# Side-chain replacements in a minibinder against a DUF3108 protein

The target was a DUF3108 domain-containing protein from Alcaligenaceae.

Target sequence: MRKPIARTCVLVTAGLLSLHVAQAQTLDYVDASFSVEYNDKRTQAENHLKIQRDHDQYQIHFDLDHWLLSSKQKATFDMKQCHVQPMSYAATNKQPFKDEKHQTIAFDWVDKKAIFNSENEEKTFDLDPPLYDPLSFFFEARCELIAGKKDFIYPLIYKGNKRTHHYKVIGNDMVQTGQGQVEALVVERVRSSTTRKTRLYVAPSLDYLLVKFEHQENRVVKISATLQHMDYRLSNR

Starting binder sequence: MSDDDAEFEGMSVEEAIRLAIDFLHVLQQAIGDLDFDPDDADELRSYFEDNDFTAREILKLIFPLDDDD

The predicted pose of the binder on its target:
Amino acid sequence: MRKPIARTCVLVTAGLLSLHVAQAQTLDYVDASFSVEYNDKRTQAENHLKIQRDHDQYQIHFDLDHWLLSSKQKATFDMKQCHVQPMSYAATNKQPFKDEKHQTIAFDWVDKKAIFNSENEEKTFDLDPPLYDPLSFFFEARCELIAGKKDFIYPLIYKGNKRTHHYKVIGNDMVQTGQGQVEALVVERVRSSTTRKTRLYVAPSLDYLLVKFEHQENRVVKISATLQHMDYRLSNR
Amino acid sequence: MSDDDAEFEGMSVEEAIRLAIDFLHVLQQAIGDLDFDPDDADELRSYFEDNDFTAREILKLIFPLDDDD
């Protein structure tokens, strides 16, 4: 009776291989355009999402182009095993008749400090416990969502203040995109307000990428951005 | 001659200015990640009024409306 250990090792090995099949694939790039509607009417605003990867480092660009507001947001971060470590964030906003407004966040994980800067304000934050920028945590949330998570809480630096954003999967909906109709998971920001609502729509058939977001500011004012065209690639295996 | 603009027919200049201000506000809140500045509304209104914008001229900055011929 000498070989019970060898049989046990084989069964454990087979079980471990099964667990590895469920992991998310790495995104190489995303290039997506969205049409912007105000109270369900198409506007002239153009909204773009771009994601690029270089090894373990990613950049996200999230841009709005309109005469009333031009906004460019950029986040740079590392990701391993669904964990995002922010490196930098920058936002530039231009409105009619005003100078451009800038804000940045620089993350130093050696010293565990983040520095927020805007035109007239500089603030330092401790990164123990960790904090996110306003943009890159969505990439971690996507990875966690693919793994089956449905409730998301992220502590972040938002407009120079510590905030906690809470998101929850509330169901499914159909989204009519410029490339056809898709089923999406609806992810809503949890708020105490009954009138302010923010929803993100992510499509499993497009690798859980964003196909729509919608923001209701009050009972009469709503904005939405709906996917018109998306080009993206997953890494080779 | 454009038929697809009929839904804005009869909108006053005041209504168009309020729409532009409301759209700027929601763009700031939802996409731009900007602090609210109460002077933004007054500055935008003054711009439209000082340059004698019509309601349709304001709406064409916001929506892809056809030109009147």

All structures and binding outcomes here come from computation, and none from measurement.

## Helices 2 and 4 and the target's strands

Mutant 1 carried D22->S, L61->R and D66->P. Binder D22 had grazed target Y38, L61 had met target H66 and W67, and D66 had no steady contact. The mutant was a better predicted binder than the start, and all three replacements were carried forward. Binder S22 hydrogen-bonded to target Y38, a plausible source of the gain, while R61 kept the old contacts and P66 made none.

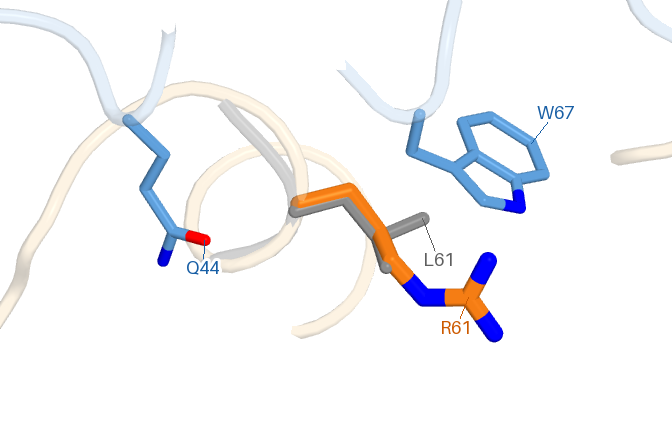
Binder L61->R beside target Q44 and W67, with the old side chain gray, the new one orange and target residues blue. Dashes in these pictures mark polar contacts in a single prediction; the text follows the consensus of the predictions, so the two can differ.

Mutant 2 combined D4->S, G32->W and I62->N. Binder D4 had brushed target K41, G32 had a backbone hydrogen bond to target Y158, and I62 had lain against target L68. The result was a far poorer predicted binder than the best design so far. Although W32 reached target S71 and N93, binder positions 23, 24 and 62 all lost target L68, so the new hydrogen bonds may not have repaid the lost hydrophobic packing.

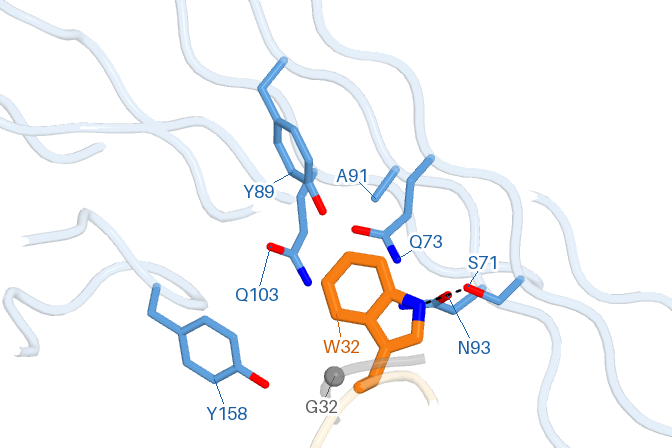
Binder G32->W near target S71, N93 and Y158.

In mutant 3, L24->I and I62->L altered two neighbors of target L68, A30->G a neighbor of target F213, and I31->L a neighbor of target L64, L69 and S71. It was a poorer predicted binder. Binder L31 found other hydrophobic partners but lost the backbone bond to target Q73, L62 left target L68, and G30 hardly reached the target. Glycine removes a methyl group and tends to destabilize helices, either of which could have contributed.

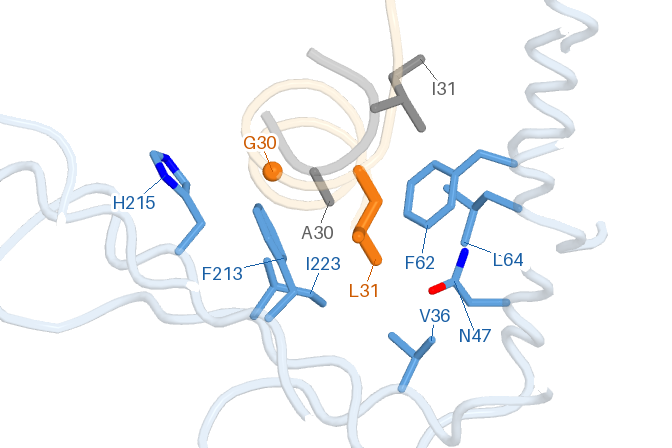
Binder I31->L and A30->G near target F62, L64 and F213.

Mutant 4 introduced L19->I, D40->E, F48->A and F63->G. Binder L19 had contacted target Y38, D40 target Q95 and K98, F48 target W67, and F63 target Y38, K41 and T43. This was a far poorer predicted binder, for which no reliable complex emerged. Removing two aromatic rings was a plausible cause, though there were no trustworthy contacts to confirm it.

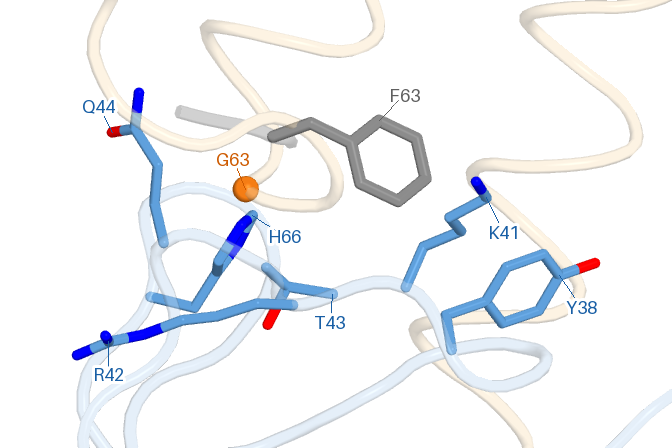
Binder F63->G, laid onto the earlier design's pose, near target Y38, K41 and T43.

Mutant 5 contained E7->L, A30->G, D37->A and E43->P, at positions that had touched target K41, F213, K98 and F97, respectively. It proved a poorer predicted binder. Binder L7 still met target K41, but A37 could not form the salt bridge to K98, and G30 and P43 made only glancing contact. Glycine and proline may also have weakened helices 2 and 3.

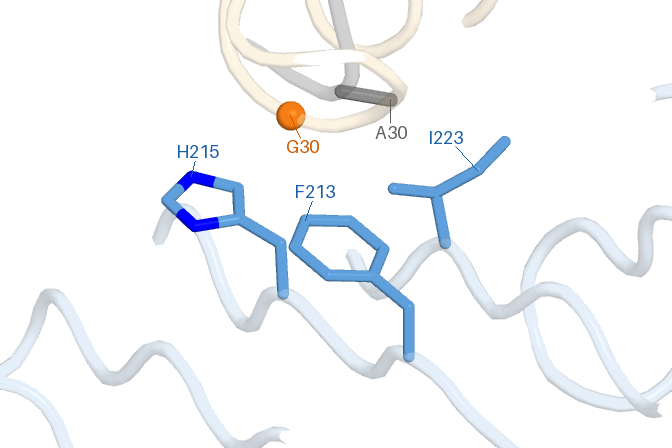
Binder A30->G facing target F213, H215 and I223.

Mutant 6 changed helix 2 through L19->I, L24->S, V26->L and I31->F. Binder L19 had rested on target Y38, L24 on target L68, V26 on target Y38, V221 and I223, and I31 on target L64, L69 and S71. A better predicted binder resulted, and all four replacements were retained in the best design so far. Binder I19 and S24 kept their partners, L26 added target E217 and K222, and F31 lay among target V36, N47, F62, L64 and F213. The larger side chains may have filled this mostly hydrophobic surface more fully, although neither was tested alone.

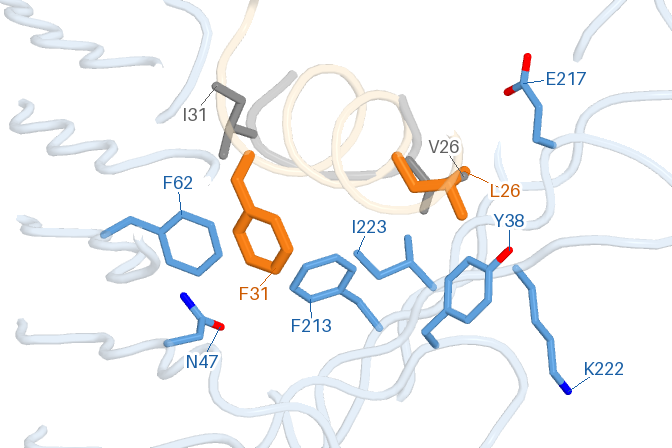
Binder I31->F and V26->L near target Y38, F62, F213 and I223.

## The center of helix 2 and the flanking contacts

Mutant 7 comprised F23->S, L27->Y, D37->E and I62->L. Binder F23 had spanned target V36, Y38, T43, H66, L68 and I223, with L27 alongside on target L64, H66, L69 and I223. Binder D37 had paired with target K98, and I62 had met target T43 and Q44. The combination was a poorer predicted binder. Binder S23 retained only target Y38 and E37 lost the salt bridge. Although Y27 hydrogen-bonded to target T43, it apparently could not make up for these losses.

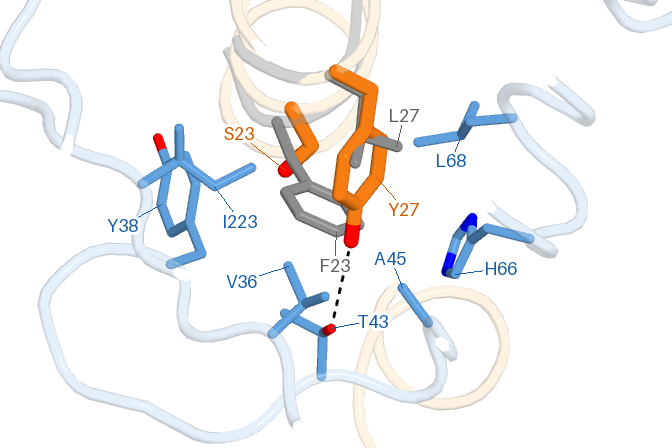
Binder L27->Y and F23->S near target Y38, T43 and H66.

In mutant 8, F23->L replaced the same central ring, A20->N a residue skimming target L68, and K60->R one whose backbone bonded to target Q44. This too was a poorer predicted binder. Positions 20 and 60 changed little, whereas L23 held only target Y38 and L68, suggesting that leucine was too small to span the site.

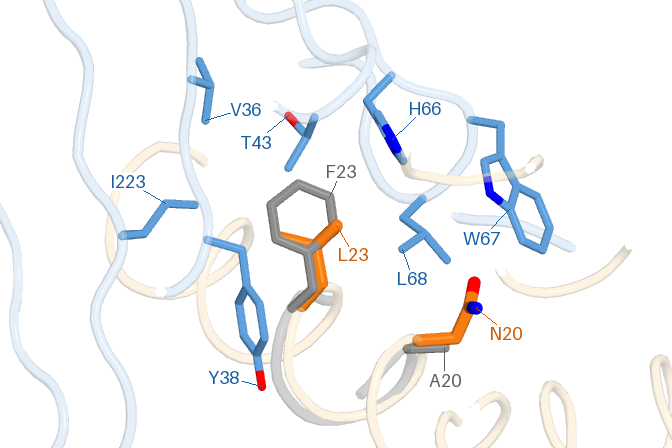
Binder F23->L and A20->N near target Y38, W67 and L68.

Mutant 9 joined L27->I, beside target L64, H66, L69 and I223, with D35->W and R61->L. Binder D35 had formed a salt bridge with target K159, and R61 had backbone bonds to target H66 and W67. The mutant was a poorer predicted binder than the best design so far. Binder I27 gained target L68 but lost H66 and I223, perhaps because it branches nearer the backbone. Binder W35 traded the salt bridge for packing, and L61 lost the bond to target W67.

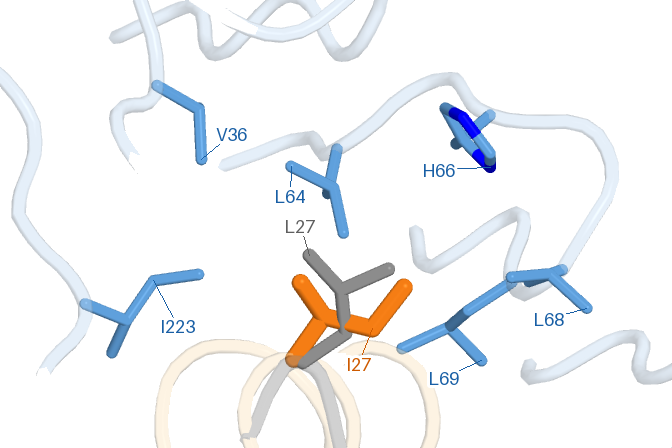
Binder L27->I near target L64, H66, L69 and I223.

Mutant 10 carried E7->I, L26->M, Y47->H and F63->L. Binder E7 had paired with target K41, L26 had bridged target Y38 and I223, Y47 had covered target W67 and F97, and F63 had touched target Y38, K41 and T43. It was a far poorer predicted binder. Binder M26 preserved its contacts, but H47 left target W67, and positions 4, 7, 8 and 63 all lost target K41. Release of that lysine probably contributed.

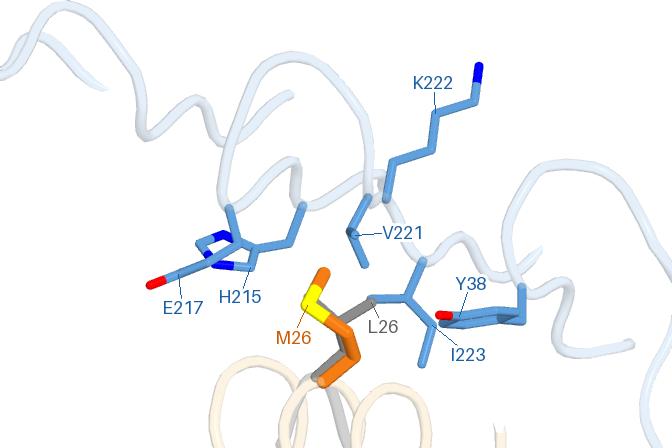
Binder L26->M near target Y38, V221 and I223.

## Position 31, the following loop and helix 3

Mutant 11 combined D4->Y, G32->Q, L34->F and F48->I. Binder D4 had paired with target K41, G32 and L34 had met target N93, and F48 had leaned on target W67. The mutant was a comparable predicted binder and was not carried forward. Binder Y4 and I48 stayed on their partners, while F34 spread across target A91 to N93 and K101 to Q103. That gain may have been offset by lost polar bonds at binder positions 4, 32 and 35.

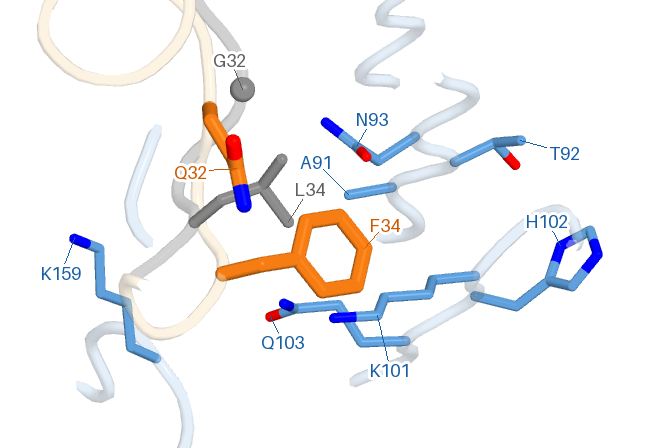
Binder L34->F and G32->Q near target N93, Q103 and K159.

Mutant 12 introduced F31->R, E43->D, R61->E and P64->W. Binder F31 had occupied the pocket around target F62, E43 had grazed target K98, R61 had met target H66 and W67, and P64 had touched target T43 and Q44. A far poorer predicted binder emerged. Binder R31 hydrogen-bonded to target F62 and S71 but lost V36, N47 and F213, and W64 moved to target R42. Placing a charge among hydrophobic residues was a likely cost.

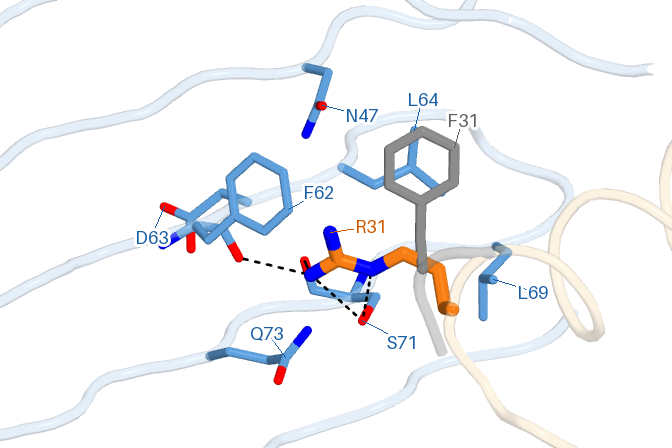
Binder F31->R near target F62, L64 and S71.

Mutant 13 contained D35->Q, D40->N and L44->N. The two aspartates had paired with target K159 and K98, respectively, and binder L44 had packed against target W67 and L68. This was a far poorer predicted binder, and its pose shifted. Both salt bridges disappeared and N44 had no steady contact, so the neutral amides probably removed electrostatic and hydrophobic support together.

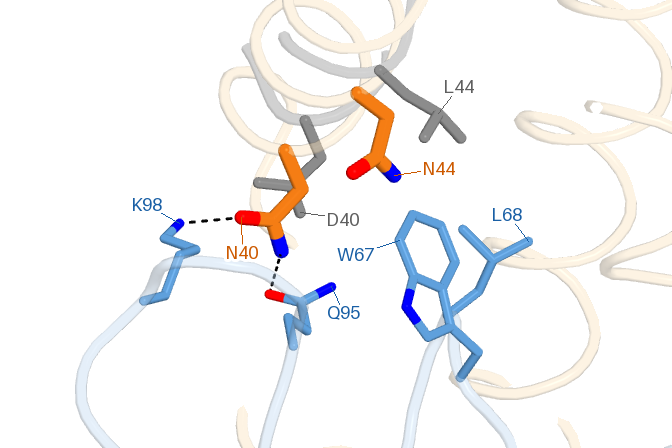
Binder D40->N and L44->N near target W67, L68, Q95 and K98.

In mutant 14, L27->V shortened a neighbor of target L64 and I223, D33->E lengthened a hydrogen-bond partner of target Y158, and I62->E put a charge beside target T43. It was a far poorer predicted binder, with no dependable placement on the target. Disrupted hydrophobic packing at positions 27 and 62 was possible, but no contacts could be assessed.

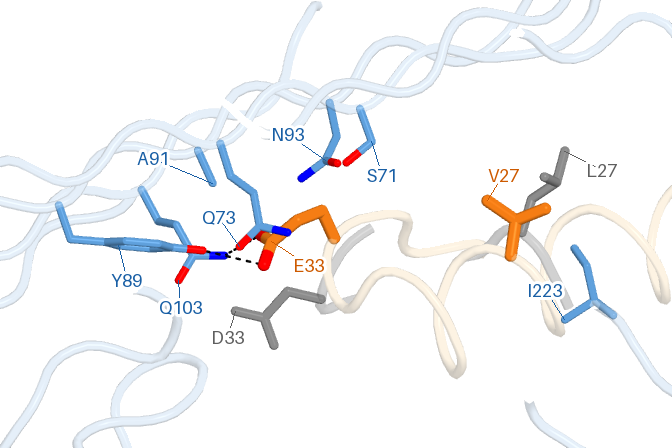
Binder D33->E and L27->V with target Q73, N93, Q103 and I223.

Mutant 15 comprised D3->E, H25->K, D33->G and F48->L. Binder D3 had no steady partner, H25 had touched target E217, D33 target Q103, Y158 and K159, and F48 target W67. As a predicted binder it roughly equaled the best design so far, which remained in place. Binder K25 left the target, G33 kept only the backbone bond to target Q103, and L48 still met target W67. The original side chains thus appeared dispensable in this combination.

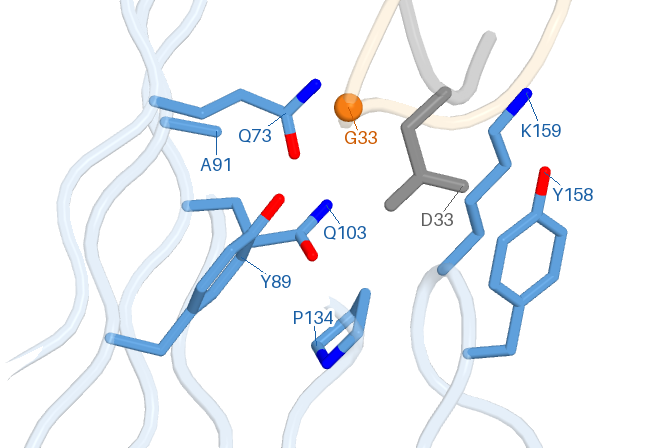
Binder D33->G near target Q103, Y158 and K159.

Mutant 16 carried F31->I, G32->A, D33->G and L34->E. Binder F31 had filled the pocket around target F62, and residues 32 to 34 had contacted target N93, Q95, Q103, Y158 and K159. It was neither a clearly better nor a clearly poorer predicted binder and was not retained. Binder I31 packed against target F62, L64 and L69, A32 against L69, and G33 and E34 met target K159. The pocket therefore seemed not to require an aromatic ring.

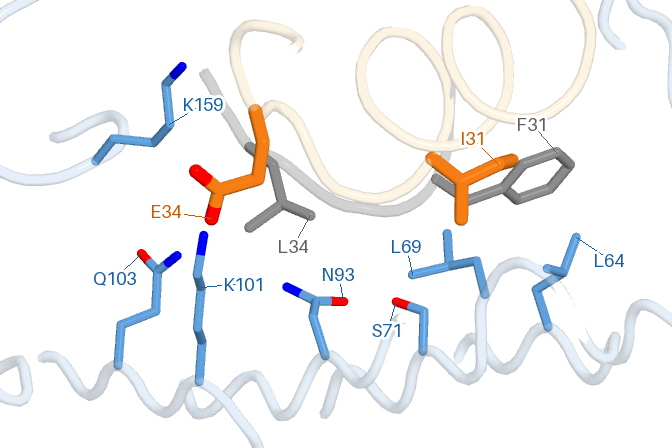
Binder F31->I and L34->E near target L64, L69 and K159.

## Side-chain preferences across the interface

The best design overall was mutant 6, a better predicted binder than the start, carrying L19->I, D22->S, L24->S, V26->L, I31->F, L61->R and D66->P.

Final binder sequence: MSDDDAEFEGMSVEEAIRIAISFSHLLQQAFGDLDFDPDDADELRSYFEDNDFTAREILKRIFPLPDDD

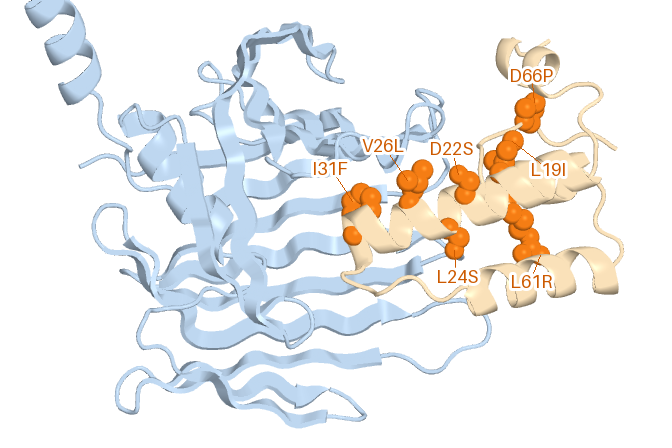
The final complex, with the target pale blue, the binder pale orange and side chains that differ from the start shown as orange spheres.

Because replacements were always made in groups, individual preferences remained inferences. The predictions favored a hydrophobic helix 2 against the target's strands, with phenylalanine at binder position 23, leucine at 26 and 27, alanine at 30, and phenylalanine or isoleucine at 31. Serine at 22 offered a hydrogen bond to target Y38.

Around this center, the predictions favored binder L44, Y47 and a sizable hydrophobic residue at 48 against target W67, with I62 and F63 near target T43. Acidic side chains at binder positions 7, 35, 37 and 40 suited target K41, K159 and K98. Positions 32 to 34 accepted several alternatives without a clear gain. The changes to avoid, judging by the poorer predicted binders, were a smaller residue at 23 or 63, glycine at 30, a charge at 31, polar residues at 44 or 62, and removal of the acids facing target K98.